# Reading a nanobody interface with a DUF4251 protein

The target, a DUF4251 domain-containing protein from Chitinophaga (possibly one domain of it): MKQLLLTTLMGVFSLTTLAQQKTNLAKLQFDELAAKVLQGITGVRQGKLYDLPNMLSYGIDNKGVLLFDRYAPPHVELLAYNEKVAGFGFRIMSYAFQQEIKDYLEDHYALKLADSSRWGKQYTYADSQVTINFQAVPETDFKQGRSGYLDIKTSTLTKAIAVQEEKYKKVHR

The starting nanobody: QVQLQESGGGLVQAGGSLRLSCAASGNFTLINYMGWYRQAPGKEREFVAAIYLFGETDYADSVKGRFTISRDNAKNTVYLQMNSLKPEDTAVYYCASGNGKYWGQGTQVTVSS

Predicted starting complex, target first:
């Protein structure tokens, strides 16, 4: 039985073994090289956000290998600044996972409720190392096609983005 | 302190197309996401489409395949391309931030048969 399985499933065994390592984004080290985190991940689309020098974004159609705590987003954006991981972001596709992520963030950060309305709540956190933006939507809104949203970025990247936005304001007017 | 201004609404025949624009100013970033909502007379305001910072999108089922949301980061502008318009799409269209704190004034779209 096992020998027969090994013979016919050698390709399957190899594929399943190699493909099933998982990365928990909630514990990702921001001093890690982006290339190392992306190693072995297929279907990555490289792009740029806000025409910011030294920043690249990597859009990933996630096959369950990138998690935030217990949640596997179907799409993950990984942000690199100066070739190192500097952030990530994703949509939250269910109310249950939105509540689990909210609980995780509250256990690890002093989230501030920045805005609240019938259309959703925005929570933020910032310190010298990281910034967090968490958008929670009402439970009924998931059936209406809306999603929750989370991003976490280094404060260095957040500051660099802010500088670039001020340059856009000068040119835009 | 985000200001939103819609444009591009108007009168169009069924089957036609319109492109709405939403210019954002102030402390921009389109921080969480930006979206389009609409309100027909006598109805509740409803979700139409959203675009997230990283280019991911959400659509209401009623507009999937006909409407496309996009953004131009250089212009701090979000667009709604509306194709194959139907009389049922007649509404005031609003641009909004994802948390519903900032809303534009709305732009009228009227689709005649």

The site spans target strands bearing E77, R91, Q122 and Y149, loops bearing Y50, W119 and R146, and a helix bearing E165 and K169. All structures and binding outcomes here are computed, not measured. Numbering is sequential along each chain, without an antibody scheme. Each variant changes the incumbent, the best binder so far.

## Variant 1

Problem: Is the binder improved by T to V at position 29, D to G at 58 and G to S at 100?

Solution: It appears not; predicted binding worsens, and no reliable pose emerges. Glycine cannot keep binder D58's salt bridge to target R91 or its side-chain hydrogen bonds to target S147. That is a plausible cause, though the changes are not separated.

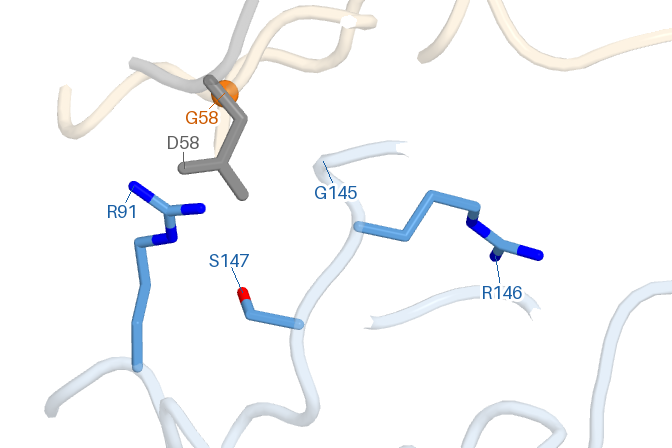
D to G at 58 near target R91 and S147, with old side chains gray, new ones orange and target residues blue. Each close-up shows one of several predicted models, with close polar atoms joined by dashes; the text counts only contacts that most of the models share.

## Variant 2

Problem: Would L to I at position 53, F to V at 54 and G to R at 100 leave binding unaffected?

Solution: No, predicted binding drops sharply, with the pose uncertain. Binder F54, in CDR2, lies against target L49, L79, F88, G89 and Y149. Valine is probably too small to cover that largely nonpolar patch.

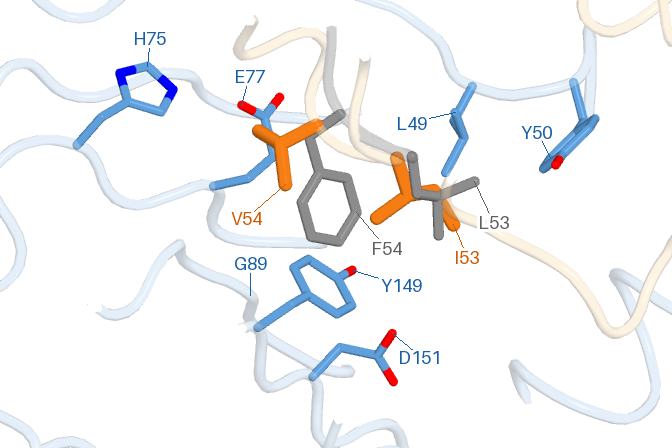
F to V at 54 and L to I at 53, overlaid on the earlier pose near target L49, Y50 and Y149.

## Variant 3

Problem: True or false: G to D at position 26, I to R at 31 and G to L at 100 would cost some binding.

Solution: True; the predicted loss is large, and the binder cannot be placed reliably. All three original residues only graze the target, so lost contacts explain little. New bulk or charge may fit poorly.

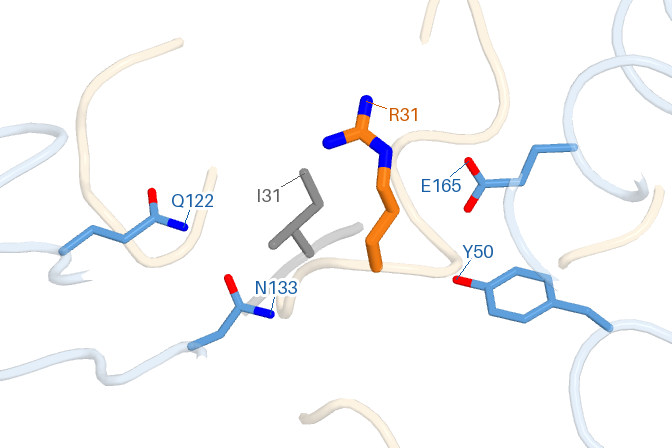
I to R at 31, overlaid on the earlier pose near target Q122 and N133.

## Variant 4

Problem: Where do F to V at position 54, E to Q at 56 and D to Y at 58 land relative to the incumbent?

Solution: Far below it in predicted binding, without a dependable pose. The binder gives up its ring at 54 and both CDR2 acids that pair with target R91. Any of these losses could contribute.

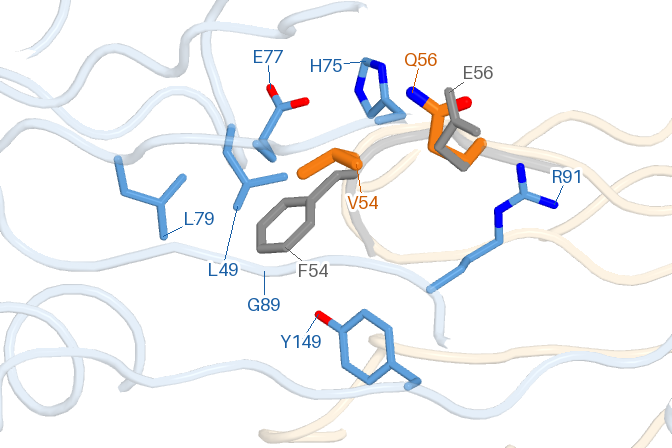
F to V at 54 and E to Q at 56, overlaid on the earlier pose near target L79 and R91.

## Variant 5

Problem: Do D to E at position 58, G to I at 98 and G to R at 100 improve the binder?

Solution: It appears not; predicted binding is much worse and the pose unresolved. Glutamate keeps the charge but may overreach target R91 and S147. Larger side chains could also crowd CDR3, where binder G98's backbone hydrogen-bonds to target Q135 and R146.

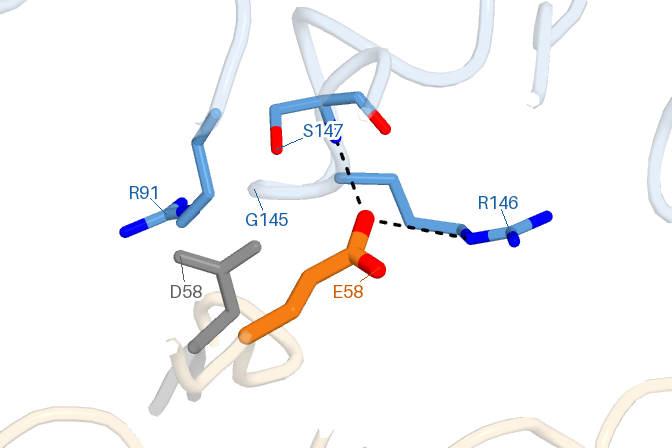
D to E at 58 beside target R91, G145, R146 and S147.

## Variant 6

Problem: Is binding unaffected by T to S at position 29, E to F at 56 and N to L at 99?

Solution: No, predicted binding rises, making this the incumbent. Binder S29 now hydrogen-bonds to target E165. Binder F56 gives up a salt bridge to target R91 but spreads across target H75, E77, G89, F90, R91 and Y149. Binder L99 trades hydrogen bonds to target D115 and Q122 for contact with target G120, K121, Q122 and Q135. Broader packing may outweigh the lost polar bonds.

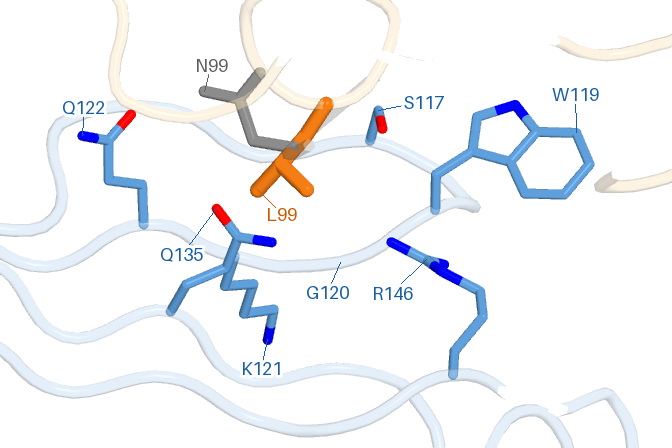
N to L at 99 among target S117, G120, K121, Q122 and Q135.

## Variant 7

Problem: True or false: Y to H at position 33, L to T at 99 and K to T at 101 would weaken binding.

Solution: True, predicted binding falls. Binder H33 gains a hydrogen bond to target Q135, and both threonines bond to target D115. However, binder T99 loses leucine's contact with target Q122 and Q135, which the added bonds may not repay.

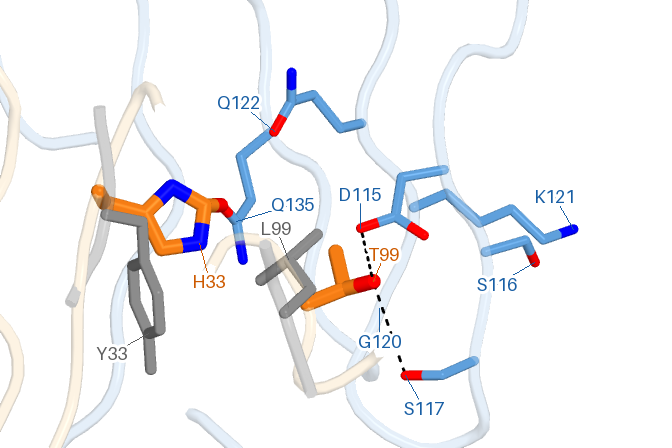
L to T at 99 and Y to H at 33 near target D115, Q122 and Q135.

## Variant 8

Problem: Where does F to T at position 56 land against the incumbent?

Solution: Far below it in the prediction, with no trustworthy pose. This lone change isolates binder F56. A small polar side chain presumably cannot replace a flat ring lying across target G89, F90 and R91.

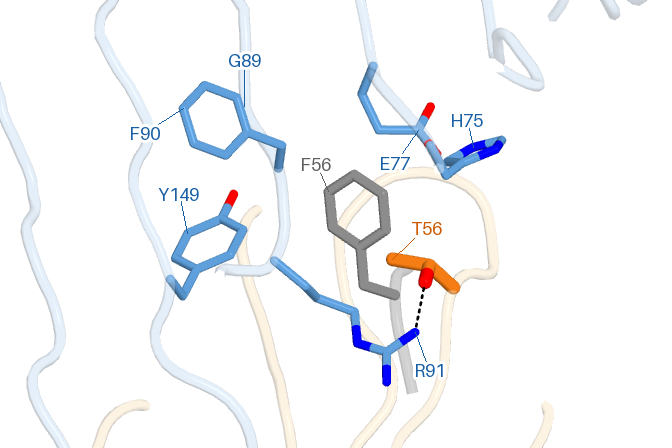
F to T at 56 beside target G89, F90, R91 and Y149.

## Variant 9

Problem: Is the binder improved by Y to T at position 52?

Solution: It appears so; predicted binding improves, and this becomes the incumbent. Both side chains rest against target Y149, so the contacts do not explain the gain. The smaller residue may let CDR2 settle more comfortably.

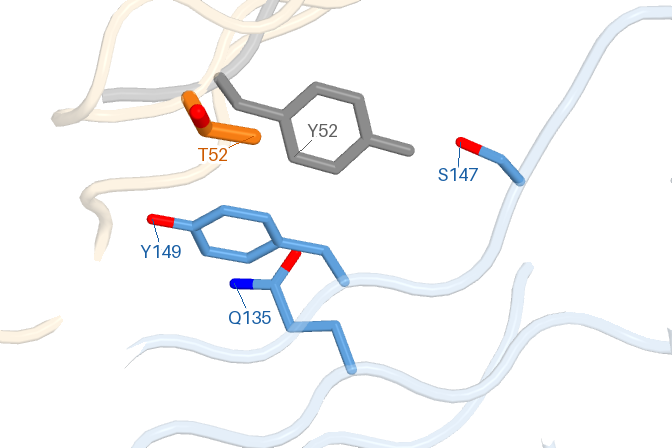
Y to T at 52 near target Q135, S147 and Y149.

## Variant 10

Problem: Would F to Y at position 54, F to I at 56 and L to F at 99 leave binding unaffected?

Solution: No, predicted binding drops steeply, and the pose is unreliable. The binder adds a hydroxyl to the ring facing target L79 and F88, loses the ring beside target R91, and gains bulk near target G120. Shape may matter as much as hydrophobicity.

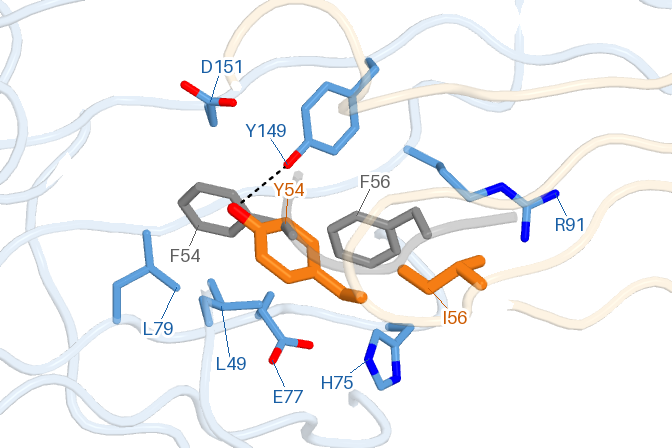
F to Y at 54 and F to I at 56 near target L79, R91 and Y149.

## Variant 11

Problem: True or false: F to K at position 28, F to L at 54 and K to Y at 101 would cost some binding.

Solution: True; much of the predicted binding is lost. Binder L54 touches only target L49 and E77, losing the ring's reach to target L79, F88 and Y149, a likely cause. Binder K28 makes less contact with target E165 than F28 does, while binder Y101 settles against target D115.

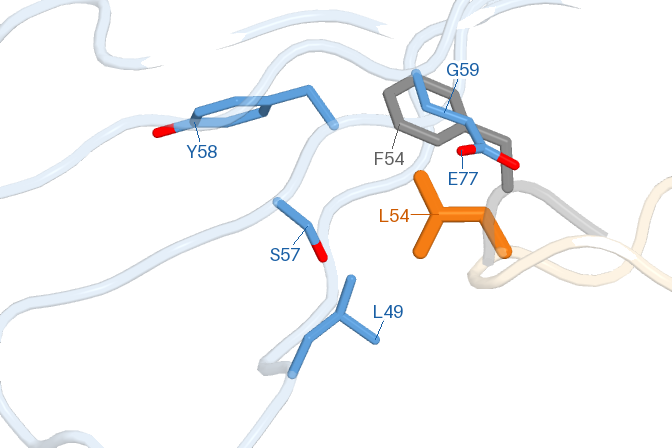
F to L at 54 near target L49 and E77, with the old binder overlaid on the new pose.

## Variant 12

Problem: Where do N to F at position 32, Y to S at 33 and L to S at 53 land?

Solution: Above the incumbent in predicted binding, so they carry forward. Binder S33 and S53 replace packing with hydrogen bonds to target Q135 and Y50 respectively, although the bond from position 33 to target R146 disappears. Binder F32 just brushes target Q122. Small hydroxyl side chains may suit these polar partners, but no change is tested alone.

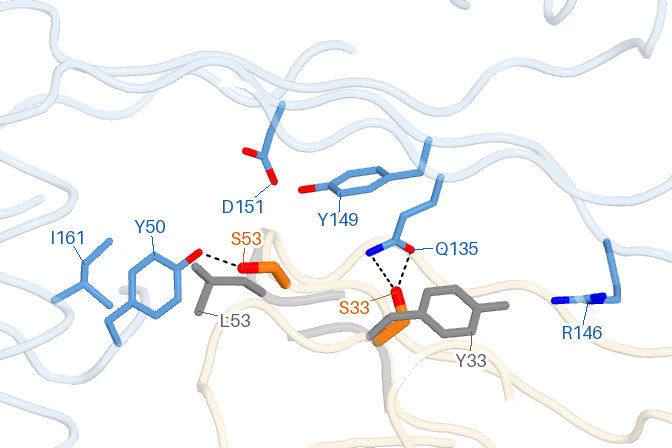
L to S at 53 and Y to S at 33 near target Y50, Q135 and R146.

## Variant 13

Problem: Do F to V at position 28, M to V at 34 and G to N at 98 improve the binder?

Solution: It appears so; higher predicted binding makes this the incumbent. Binder V28 meets target E165, the backbone bond to target K169 passes from binder position 28 to G26, and binder F32 now rests on target Q122 and N133. Binder V34 makes no steady contact and N98 very little, suggesting a gain from CDR1 resettling.

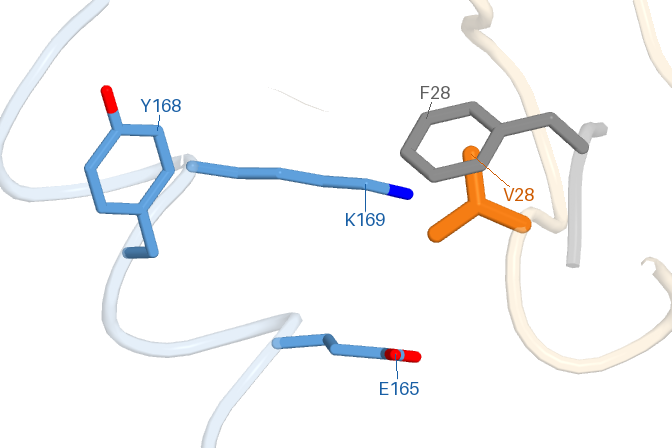
F to V at 28 beside target E165, Y168 and K169.

## Variant 14

Problem: Is binding unaffected by S to D at position 33, T to I at 57 and L to P at 99?

Solution: No, predicted binding falls a long way. Binder D33 loses the hydrogen bond to target Q135, and binder P99 loses contact with target K121. Binder I57 gains a backbone bond to target R91, but binder S53's bonds to target Y149 and D151 vanish, suggesting that CDR2 shifts.

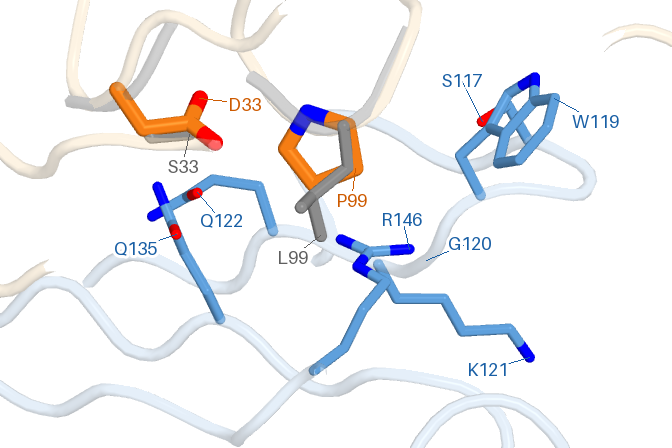
L to P at 99 and S to D at 33 near target W119, K121 and Q135.

## Variant 15

Problem: True or false: G to N at position 26, S to R at 53 and F to Y at 56 would reduce binding.

Solution: True; the predicted loss is large and the pose uncertain. Arginine may not fit where serine bonds to target Y149 and D151. The added hydroxyl at 56, or losing the flexible glycine beside target K169, could also contribute.

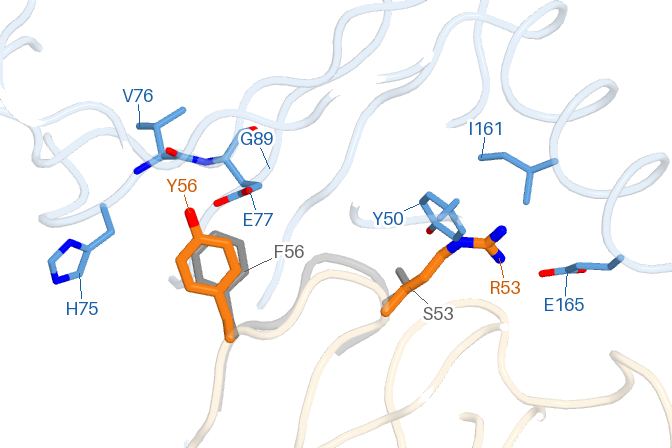
F to Y at 56 and S to R at 53, overlaid on the earlier pose near target Y50, H75 and E77.

## Variant 16

Problem: Where do F to V at position 32, S to A at 53 and F to W at 56 land?

Solution: Far below the incumbent in predicted binding. Binder A53 lacks the hydroxyl that bonds to target Y149 and D151, binder W56 loses target H75, and binder F54's backbone bond to target Y149 breaks. Binder V32 touches more of the target, but apparently cannot offset the disturbed CDR2.

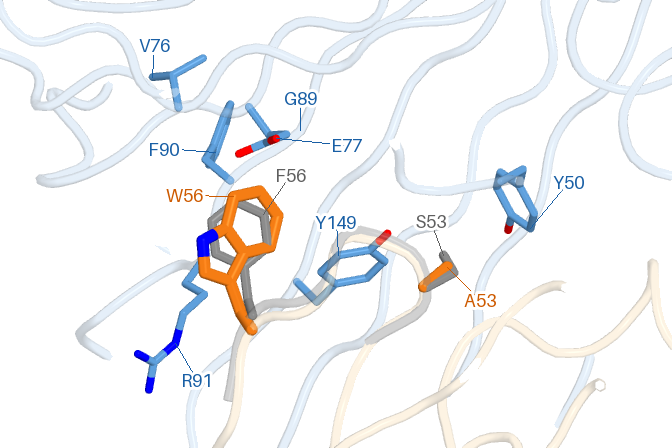
F to W at 56 and S to A at 53 near target Y50, R91 and Y149.

## What this target wants

The best design is variant 13, which also carries the changes from variants 6, 9 and 12. Its modelled interface is confident, and its predicted binding far exceeds the starting nanobody's.

Its sequence: QVQLQESGGGLVQAGGSLRLSCAASGNVSLIFSVGWYRQAPGKEREFVAAITSFGFTDYADSVKGRFTISRDNAKNTVYLQMNSLKPEDTAVYYCASNLGKYWGQGTQVTVSS

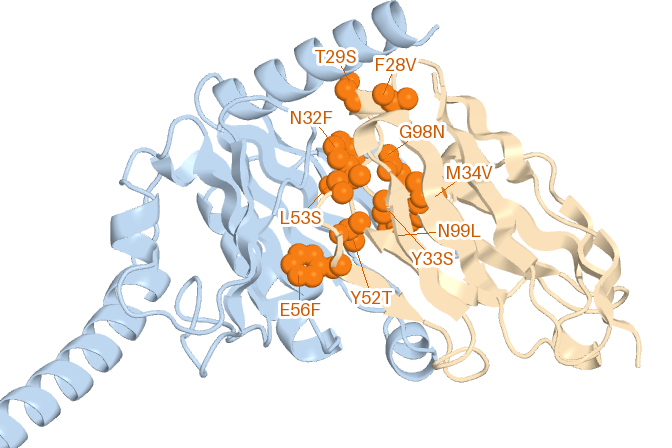
The whole final complex, with the target pale blue, the binder pale orange and side chains that differ from the start as orange spheres.

The predictions favor a CDR2 with phenylalanines at 54 and 56 covering the target strands around G89 and Y149, and aspartate at 58 pairing with target R91 and S147. They favor small hydroxyl side chains at binder positions 33, 52 and 53, and leucine at 99 beside target G120 and K121. Binder framework residues Y37, R45 and W103 also contact target W119, but are never varied.

The predictions disfavor replacing binder F54, F56 or D58, even with similar residues, and every variant that replaces binder G100 fares worse. Only the preferences at 52 and 56 rest on single changes; the rest are inferred from combinations.